This site asks a binder to cover a greasy patch while satisfying the charged and polar groups around it. On the target, a bacterial GST N-terminal domain-containing protein, helices present leucine, isoleucine and phenylalanine side chains beside arginines and an asparagine-rich loop. The binder is a 73-residue minibinder. All structures and effects described here come from computational prediction, not from measurement.

Target sequence: MSLLNNRSSMVLFQNEMGHRSQKIRMVLSEKGIACDFESLDPDSIPSEILEVNPSGNLPLLIDRELSLYHSGLIVEYLDERFPHPPLLPVYPVARAQTRLILHRFESDWCEPMDIIEDLATTKNEKNKSKKIIEKNLANSLSLFNNQNFFRSDDLTVLDTVIMPILFRLPYFGIKIPSSNSAKALNEYIERMRDYKSFSESISESEKELLI

Starting design: SRERFERMTTSELANEAQELVLKQWFPEIAMQQAAAAHGGEPGGERVIRHNARIRARAAREHDMVREILDARS

Backbone model:
Amino acid sequence: MSLLNNRSSMVLFQNEMGHRSQKIRMVLSEKGIACDFESLDPDSIPSEILEVNPSGNLPLLIDRELSLYHSGLIVEYLDERFPHPPLLPVYPVARAQTRLILHRFESDWCEPMDIIEDLATTKNEKNKSKKIIEKNLANSLSLFNNQNFFRSDDLTVLDTVIMPILFRLPYFGIKIPSSNSAKALNEYIERMRDYKSFSESISESEKELLI
Amino acid sequence: SRERFERMTTSELANEAQELVLKQWFPEIAMQQAAAAHGGEPGGERVIRHNARIRARAAREHDMVREILDARS
Repeated sequence: MSLLNNRSSMVLFQNEMGHRSQKIRMVLSEKGIACDFESLDPDSIPSEILEVNPSGNLPLLIDRELSLYHSGLIVEYLDERFPHPPLLPVYPVARAQTRLILHRFESDWCEPMDIIEDLATTKNEKNKSKKIIEKNLANSLSLFNNQNFFRSDDLTVLDTVIMPILFRLPYFGIKIPSSNSAKALNEYIERMRDYKSFSESISESEKELLI
Repeated sequence: SRERFERMTTSELANEAQELVLKQWFPEIAMQQAAAAHGGEPGGERVIRHNARIRARAAREHDMVREILDARS
């Protein structure tokens, strides 16, 4: 039976526990996009999927003939195809600055979290990555303030990256600072929990294991 | 510049602190790119020195803003 020949709708092949898959679920929820979800075991990717995505990395978006397997490219595709509400700024300078911040989030947050989530990496590699995230979070407390979202009054792509990361920290035993200098971070986390697109993005597996 | 920060509200200082972190990040990226493309050449070295000064000033101002915010909390 072909997993790729679904004629009726957009399909997201996902890792239900992965931060990058939650990011796409947030985008789909925020934009109200109809999408079928197929949960895969990241350690047992079907060969049919590997033919279009040799890396086996999840998430993988299929939209008719298009296959996209980089979560950043998936977000930009969805933002362009379904422009409302916008997740990236329209103006070129603001858009470039957002991409520079995304670049920094990728190295400081996303890549270490990939290592932590990957069952194939060693305990020592995972522990090093957890310490990287703890250090970067402690050194970045000033990134958070009293705005409703990160640098904005509205949800942006930056929130779709950072909210799934923050959500996972307690599960992996990664400390979230509670000092006075961390007050804005903790208030951001509280607002995050109440935001509809975030709460809707939490998978059944994530509800069972992370909550 | 400390006097300017001390005249700001706590909310204004929180916004300033956020921007001062970003003022460190953007020159760091520019320095990395210049080193990879033109490390050791005079033009590349000028870009690195320019961005290092911007980063260092932003870091010092961030420390000042953090001190003021901490004293108010």

The binder works mainly through its second helix. Its V21, L22, W25, F26 and I29 cover the patch around target L100, I101, F105 and L143, while E19 and E28 form salt bridges with target R151 and R104. Binder N15 and Q18 hydrogen-bond to target N145, and H62, from the third helix, to target S142.

## Round 1: positions 15 and 27

N15->Y + P27->A is predicted to stabilize the complex relative to the starting design. Binder N15 hydrogen-bonds to target N145, whereas the tyrosine lies against both N145 and Q147, and a flat ring is well suited to resting on amide side chains. Position 27 makes no lasting contact as either residue, though alanine may help by restoring a backbone hydrogen bond within the helix. Binder S73 also picks up a hydrogen bond to target N180. The swaps cannot be credited separately here, and both are carried forward.

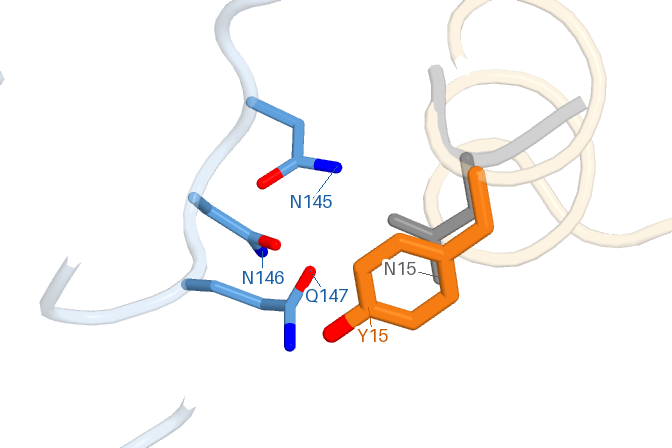
N15->Y beside target N145, N146 and Q147, with the old side chain in gray, the new one in orange and the target's residues in blue. Each close-up shows one of several predicted models, with close polar atoms joined by dashes; the text counts only contacts that most of the models share.

## Round 2: positions 14 and 32

A14->P + Q32->E is predicted to be beneficial against the best design so far. Proline only grazes target S142 and N145, as alanine does, and E32 comes just within reach of target H103, where the glutamine has no consistent partner. The clearer changes are indirect: binder Y15 gains a hydrogen bond to target N146 and Q18 regains its bond to N145, while the S73 bond disappears. The helix may sit a little better against the loop, though either swap could be responsible. Both are kept.

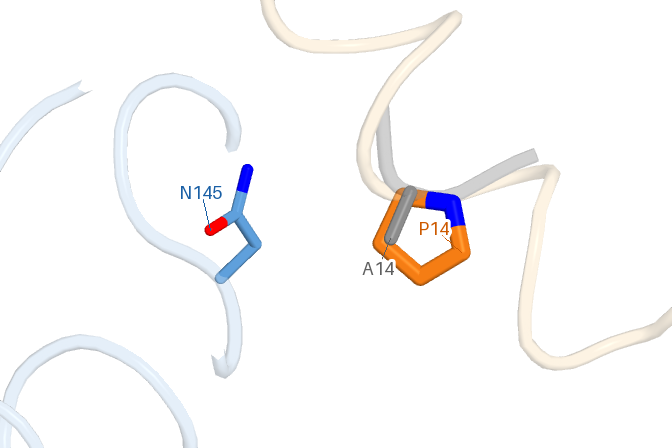
A14->P next to target N145.

## Round 3: positions 14 and 18

With P14->H + Q18->L, predicted binding is much weaker, and no reliable binding arrangement emerges. Binder Q18 hydrogen-bonds to the target's L143 backbone and to N145 while resting against L143 and R151. Leucine offers similar bulk but cannot make those bonds. That is a plausible cause, although histidine may also crowd position 14. Neither swap is kept.

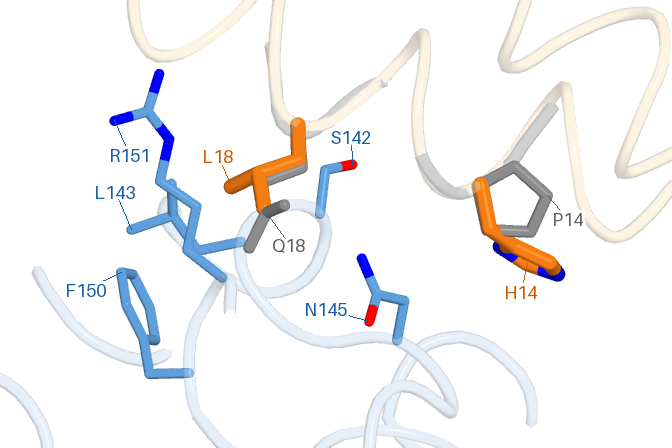
Q18->L and P14->H, laid onto the earlier design's pose, with target S142, L143, N145, F150 and R151.

## Round 4: positions 15 and 51

Y15->N + N51->Y is predicted to be deleterious. Asparagine recovers its hydrogen bond to target N145 but gives up the ring's packing on N145 and Q147 and the bond to N146. Binder position 51, in the third helix, has no stable contact before or after, so losing the tyrosine at 15 is the likelier explanation. The pair is dropped.

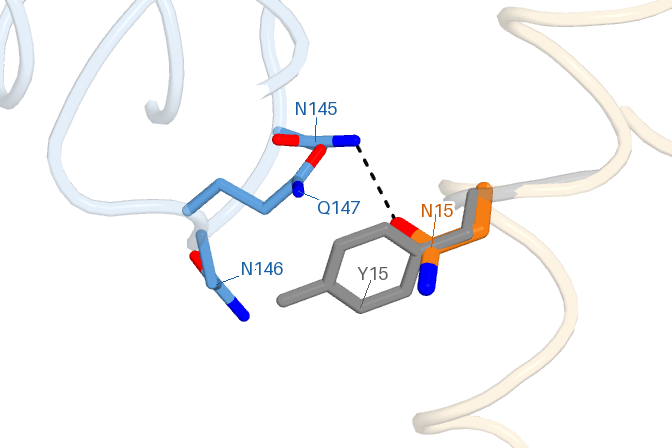
Y15->N alongside target N145, N146 and Q147.

## Round 5: positions 32 and 73

E32->V + S73->N is predicted to destabilize the complex. Valine loses the glutamate's glancing contact with target H103, and asparagine at the binder's C-terminus brushes target N180, which the serine no longer holds. Such marginal contacts do not explain the result well, although valine's poor helix propensity could contribute. E32 and S73 stay.

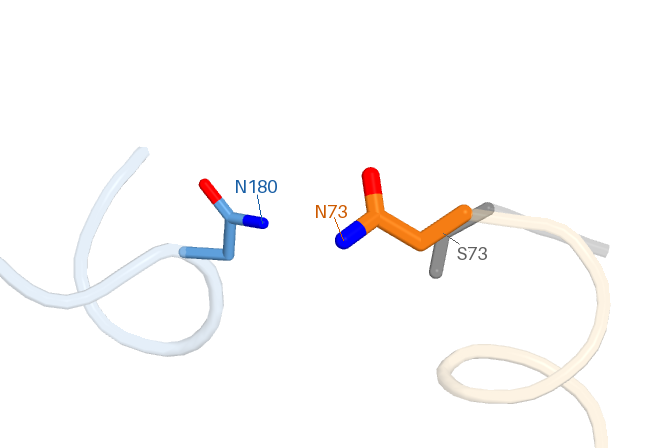
S73->N near target N180.

## Round 6: positions 14 and 15

For P14->I + Y15->N, predicted binding is weaker. Isoleucine settles against target N145 more fully than proline, but N15 again offers only its hydrogen bond to N145, and binder Q18 loses its packing on target R151. Both variants that restore asparagine fall behind, with different accompanying swaps, which strengthens the case for tyrosine. The best design so far is unchanged.

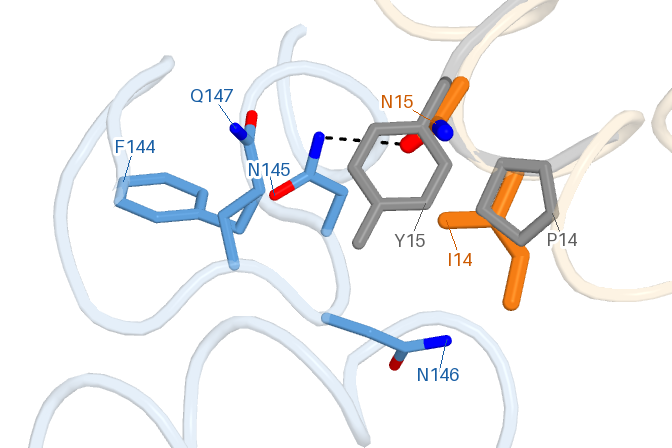
Y15->N and P14->I with target F144, N145, N146 and Q147.

## Round 7: positions 22 and 29

L22->F + I29->M is predicted to be strongly deleterious. Phenylalanine keeps the leucine's contacts with target I101, L143 and R151 and adds F150, and methionine covers L100 and H103 as isoleucine does. The visible loss lies elsewhere, in the hydrogen bond from binder Y15 to target N146. The larger ring may nudge the helix out of place, but the contacts hardly account for so large an effect. Neither swap survives.

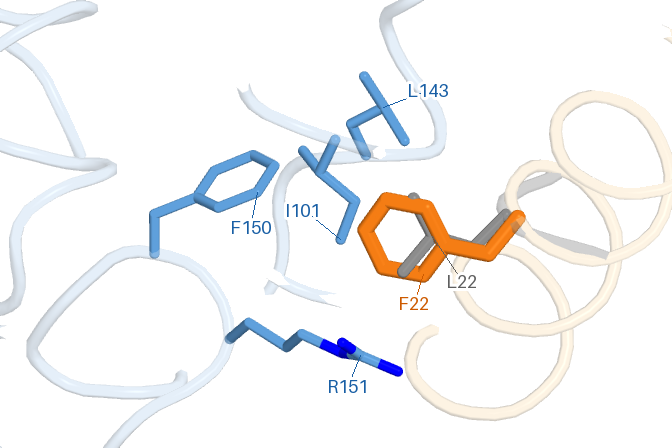
L22->F among target I101, L143, F150 and R151.

## Round 8: positions 17 and 19

A17->G + E19->L is predicted to destabilize the complex severely, leaving no trustworthy model of the interface. Binder E19 pairs with target R151, and leucine cannot answer that positive charge. A17 only skims target S142, but glycine tends to loosen a helix, so either swap could do harm. Both are discarded.

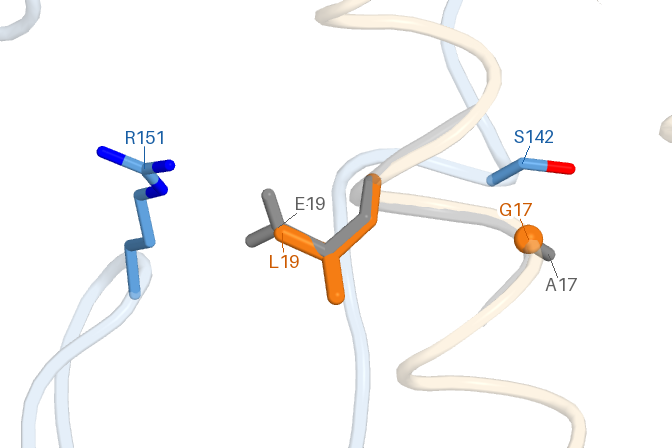
E19->L and A17->G, laid onto the earlier design's pose, with target S142 and R151.

## Round 9: positions 28 and 73

Predicted binding is far weaker with E28->P + S73->D, and the binder's placement becomes uncertain. Proline removes the salt bridge from binder E28 to target R104 and may distort the helix just before I29. Since S73 has no persistent contact to lose, position 28 is the more likely culprit. The variant is set aside.

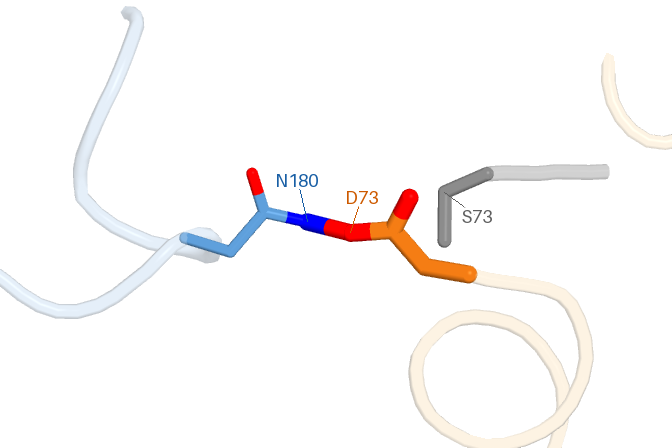
S73->D in the vicinity of target N180.

## Round 10: positions 19 and 28

E19->K + E28->D is predicted to be highly deleterious, with no dependable docked structure. Both of the binder's salt-bridging glutamates change at once. Lysine would bring a like charge toward target R151, while aspartate keeps the charge that suits target R104 but has a shorter reach. Repulsion seems the greater liability, though aspartate is not tested alone. The glutamates remain.

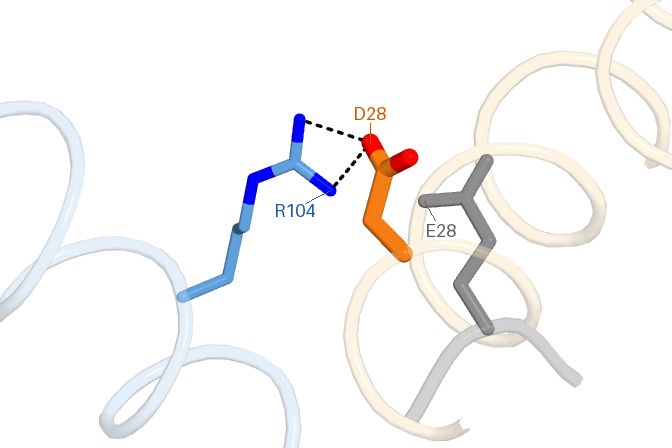
E28->D beside target R104.

## Round 11: positions 17 and 66

A17->P + R66->S is predicted to destabilize the complex greatly. Both binder positions still graze target S142, and serine loses the arginine's faint contact with S181. Binder Q18 gains a backbone hydrogen bond with S142, but Y15 loses its hold on target N145, N146 and Q147 altogether. A proline this far into the helix may bend it and pull the tyrosine off the loop. Neither swap is retained.

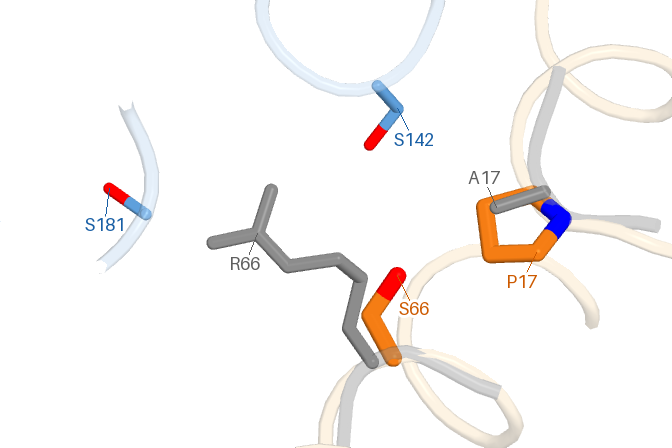
R66->S and A17->P with target S142 and S181.

## Round 12: positions 15 and 25

Y15->H + W25->D gives much weaker predicted binding, and no convincing complex. Binder W25 spreads its indole over target R104, F105 and L143. Aspartate would leave that surface uncovered and put a charge against nonpolar side chains. Histidine may also reach the target's loop less well than tyrosine, but the tryptophan is probably the greater loss. Both original rings stay.

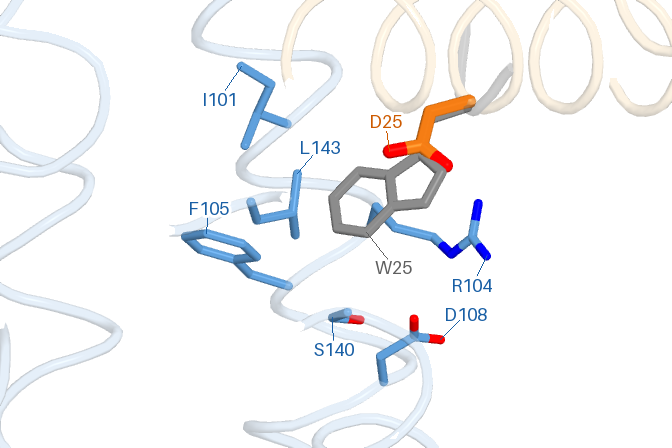
W25->D, laid onto the earlier design's pose, with target I101, R104, F105, D108, S140 and L143.

## Round 13: positions 19 and 32

E19->W + E32->D is predicted to be severely deleterious, and the binder finds no well-defined position. Tryptophan can stack on an arginine, but it cannot form the salt bridge with target R151. Aspartate shortens a binder side chain that only just reaches target H103. Leucine, lysine and tryptophan at 19 all accompany large losses, which points to the negative charge, although each comes with a second swap. The pair is rejected.

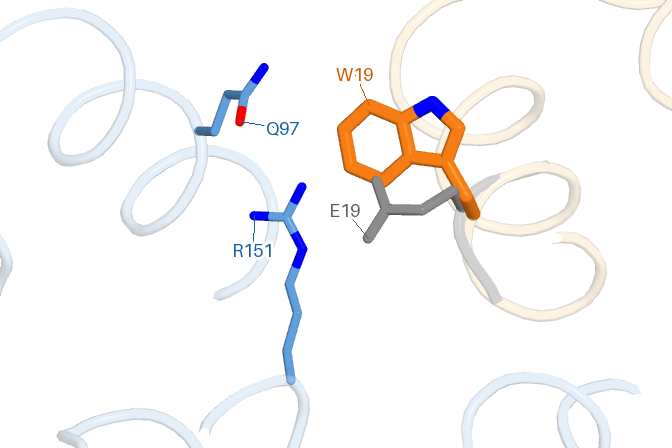
E19->W, laid onto the earlier design's pose, with target Q97 and R151.

## Round 14: positions 18 and 66

With Q18->N + R66->K, the complex is predicted to be strongly destabilized, and its geometry is unresolved. Lysine preserves the charge of a binder residue that is peripheral to target S142 and S181. Asparagine preserves the amide but may be too short to reach the target's L143 backbone and N145. Taken with the leucine variant, this suggests that position 18 needs both length and polarity. Neither swap is adopted.

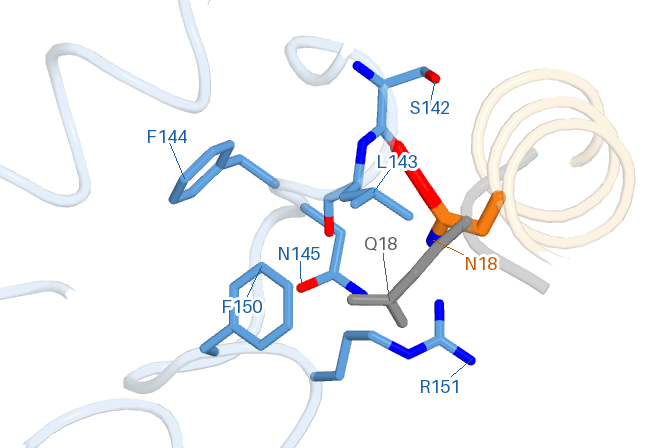
Q18->N amid target S142, L143, F144, N145, F150 and R151.

## Round 15: positions 26 and 32

F26->W + E32->G is predicted to be very deleterious, with no credible bound arrangement. Binder F26 fits against target Q97, L100 and I101, where an indole may be too large. Glycine removes the light touch on target H103 and could weaken the helix, so the cause is ambiguous. These swaps are dropped too.

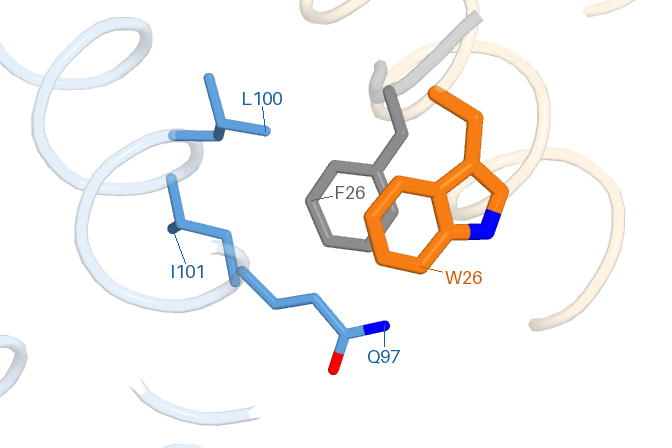
F26->W against target Q97, L100 and I101.

## The resulting design

The best design overall comes from round 2 and carries A14->P + N15->Y + P27->A + Q32->E. Its predicted binding is much stronger than that of the starting design, and its interface is modelled with confidence.

Final design: SRERFERMTTSELPYEAQELVLKQWFAEIAMEQAAAAHGGEPGGERVIRHNARIRARAAREHDMVREILDARS

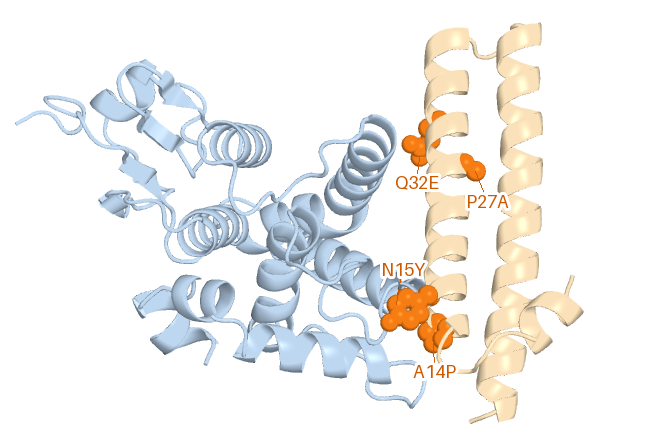
The whole final complex, with the target in pale blue, the binder in pale orange and the side chains that differ from the start as orange spheres.

## What this target asks of a binder

The predictions favor a helix with a closely fitted hydrophobic face: binder V21 and L22 on target L143, W25 over R104 and F105, F26 on L100 and I101, and I29 beside H103. Around it, they favor glutamates at 19 and 28 facing target R151 and R104, glutamine at 18 for the L143 backbone and N145, and tyrosine at 15 along the N145 to Q147 loop. Binder H62 adds a hydrogen bond to target S142, although neither it nor V21 is varied.

Because the swaps come in pairs, the cautions are inferences. The predictions argue against larger rings at 22 or 26, a charge at 25, a shorter side chain at 18 or 28, and loss of the negative charge at 19. Proline is accommodated at 14, but variants with proline at 17 or 28, or glycine at 17 or 32, are all predicted to bind far more weakly.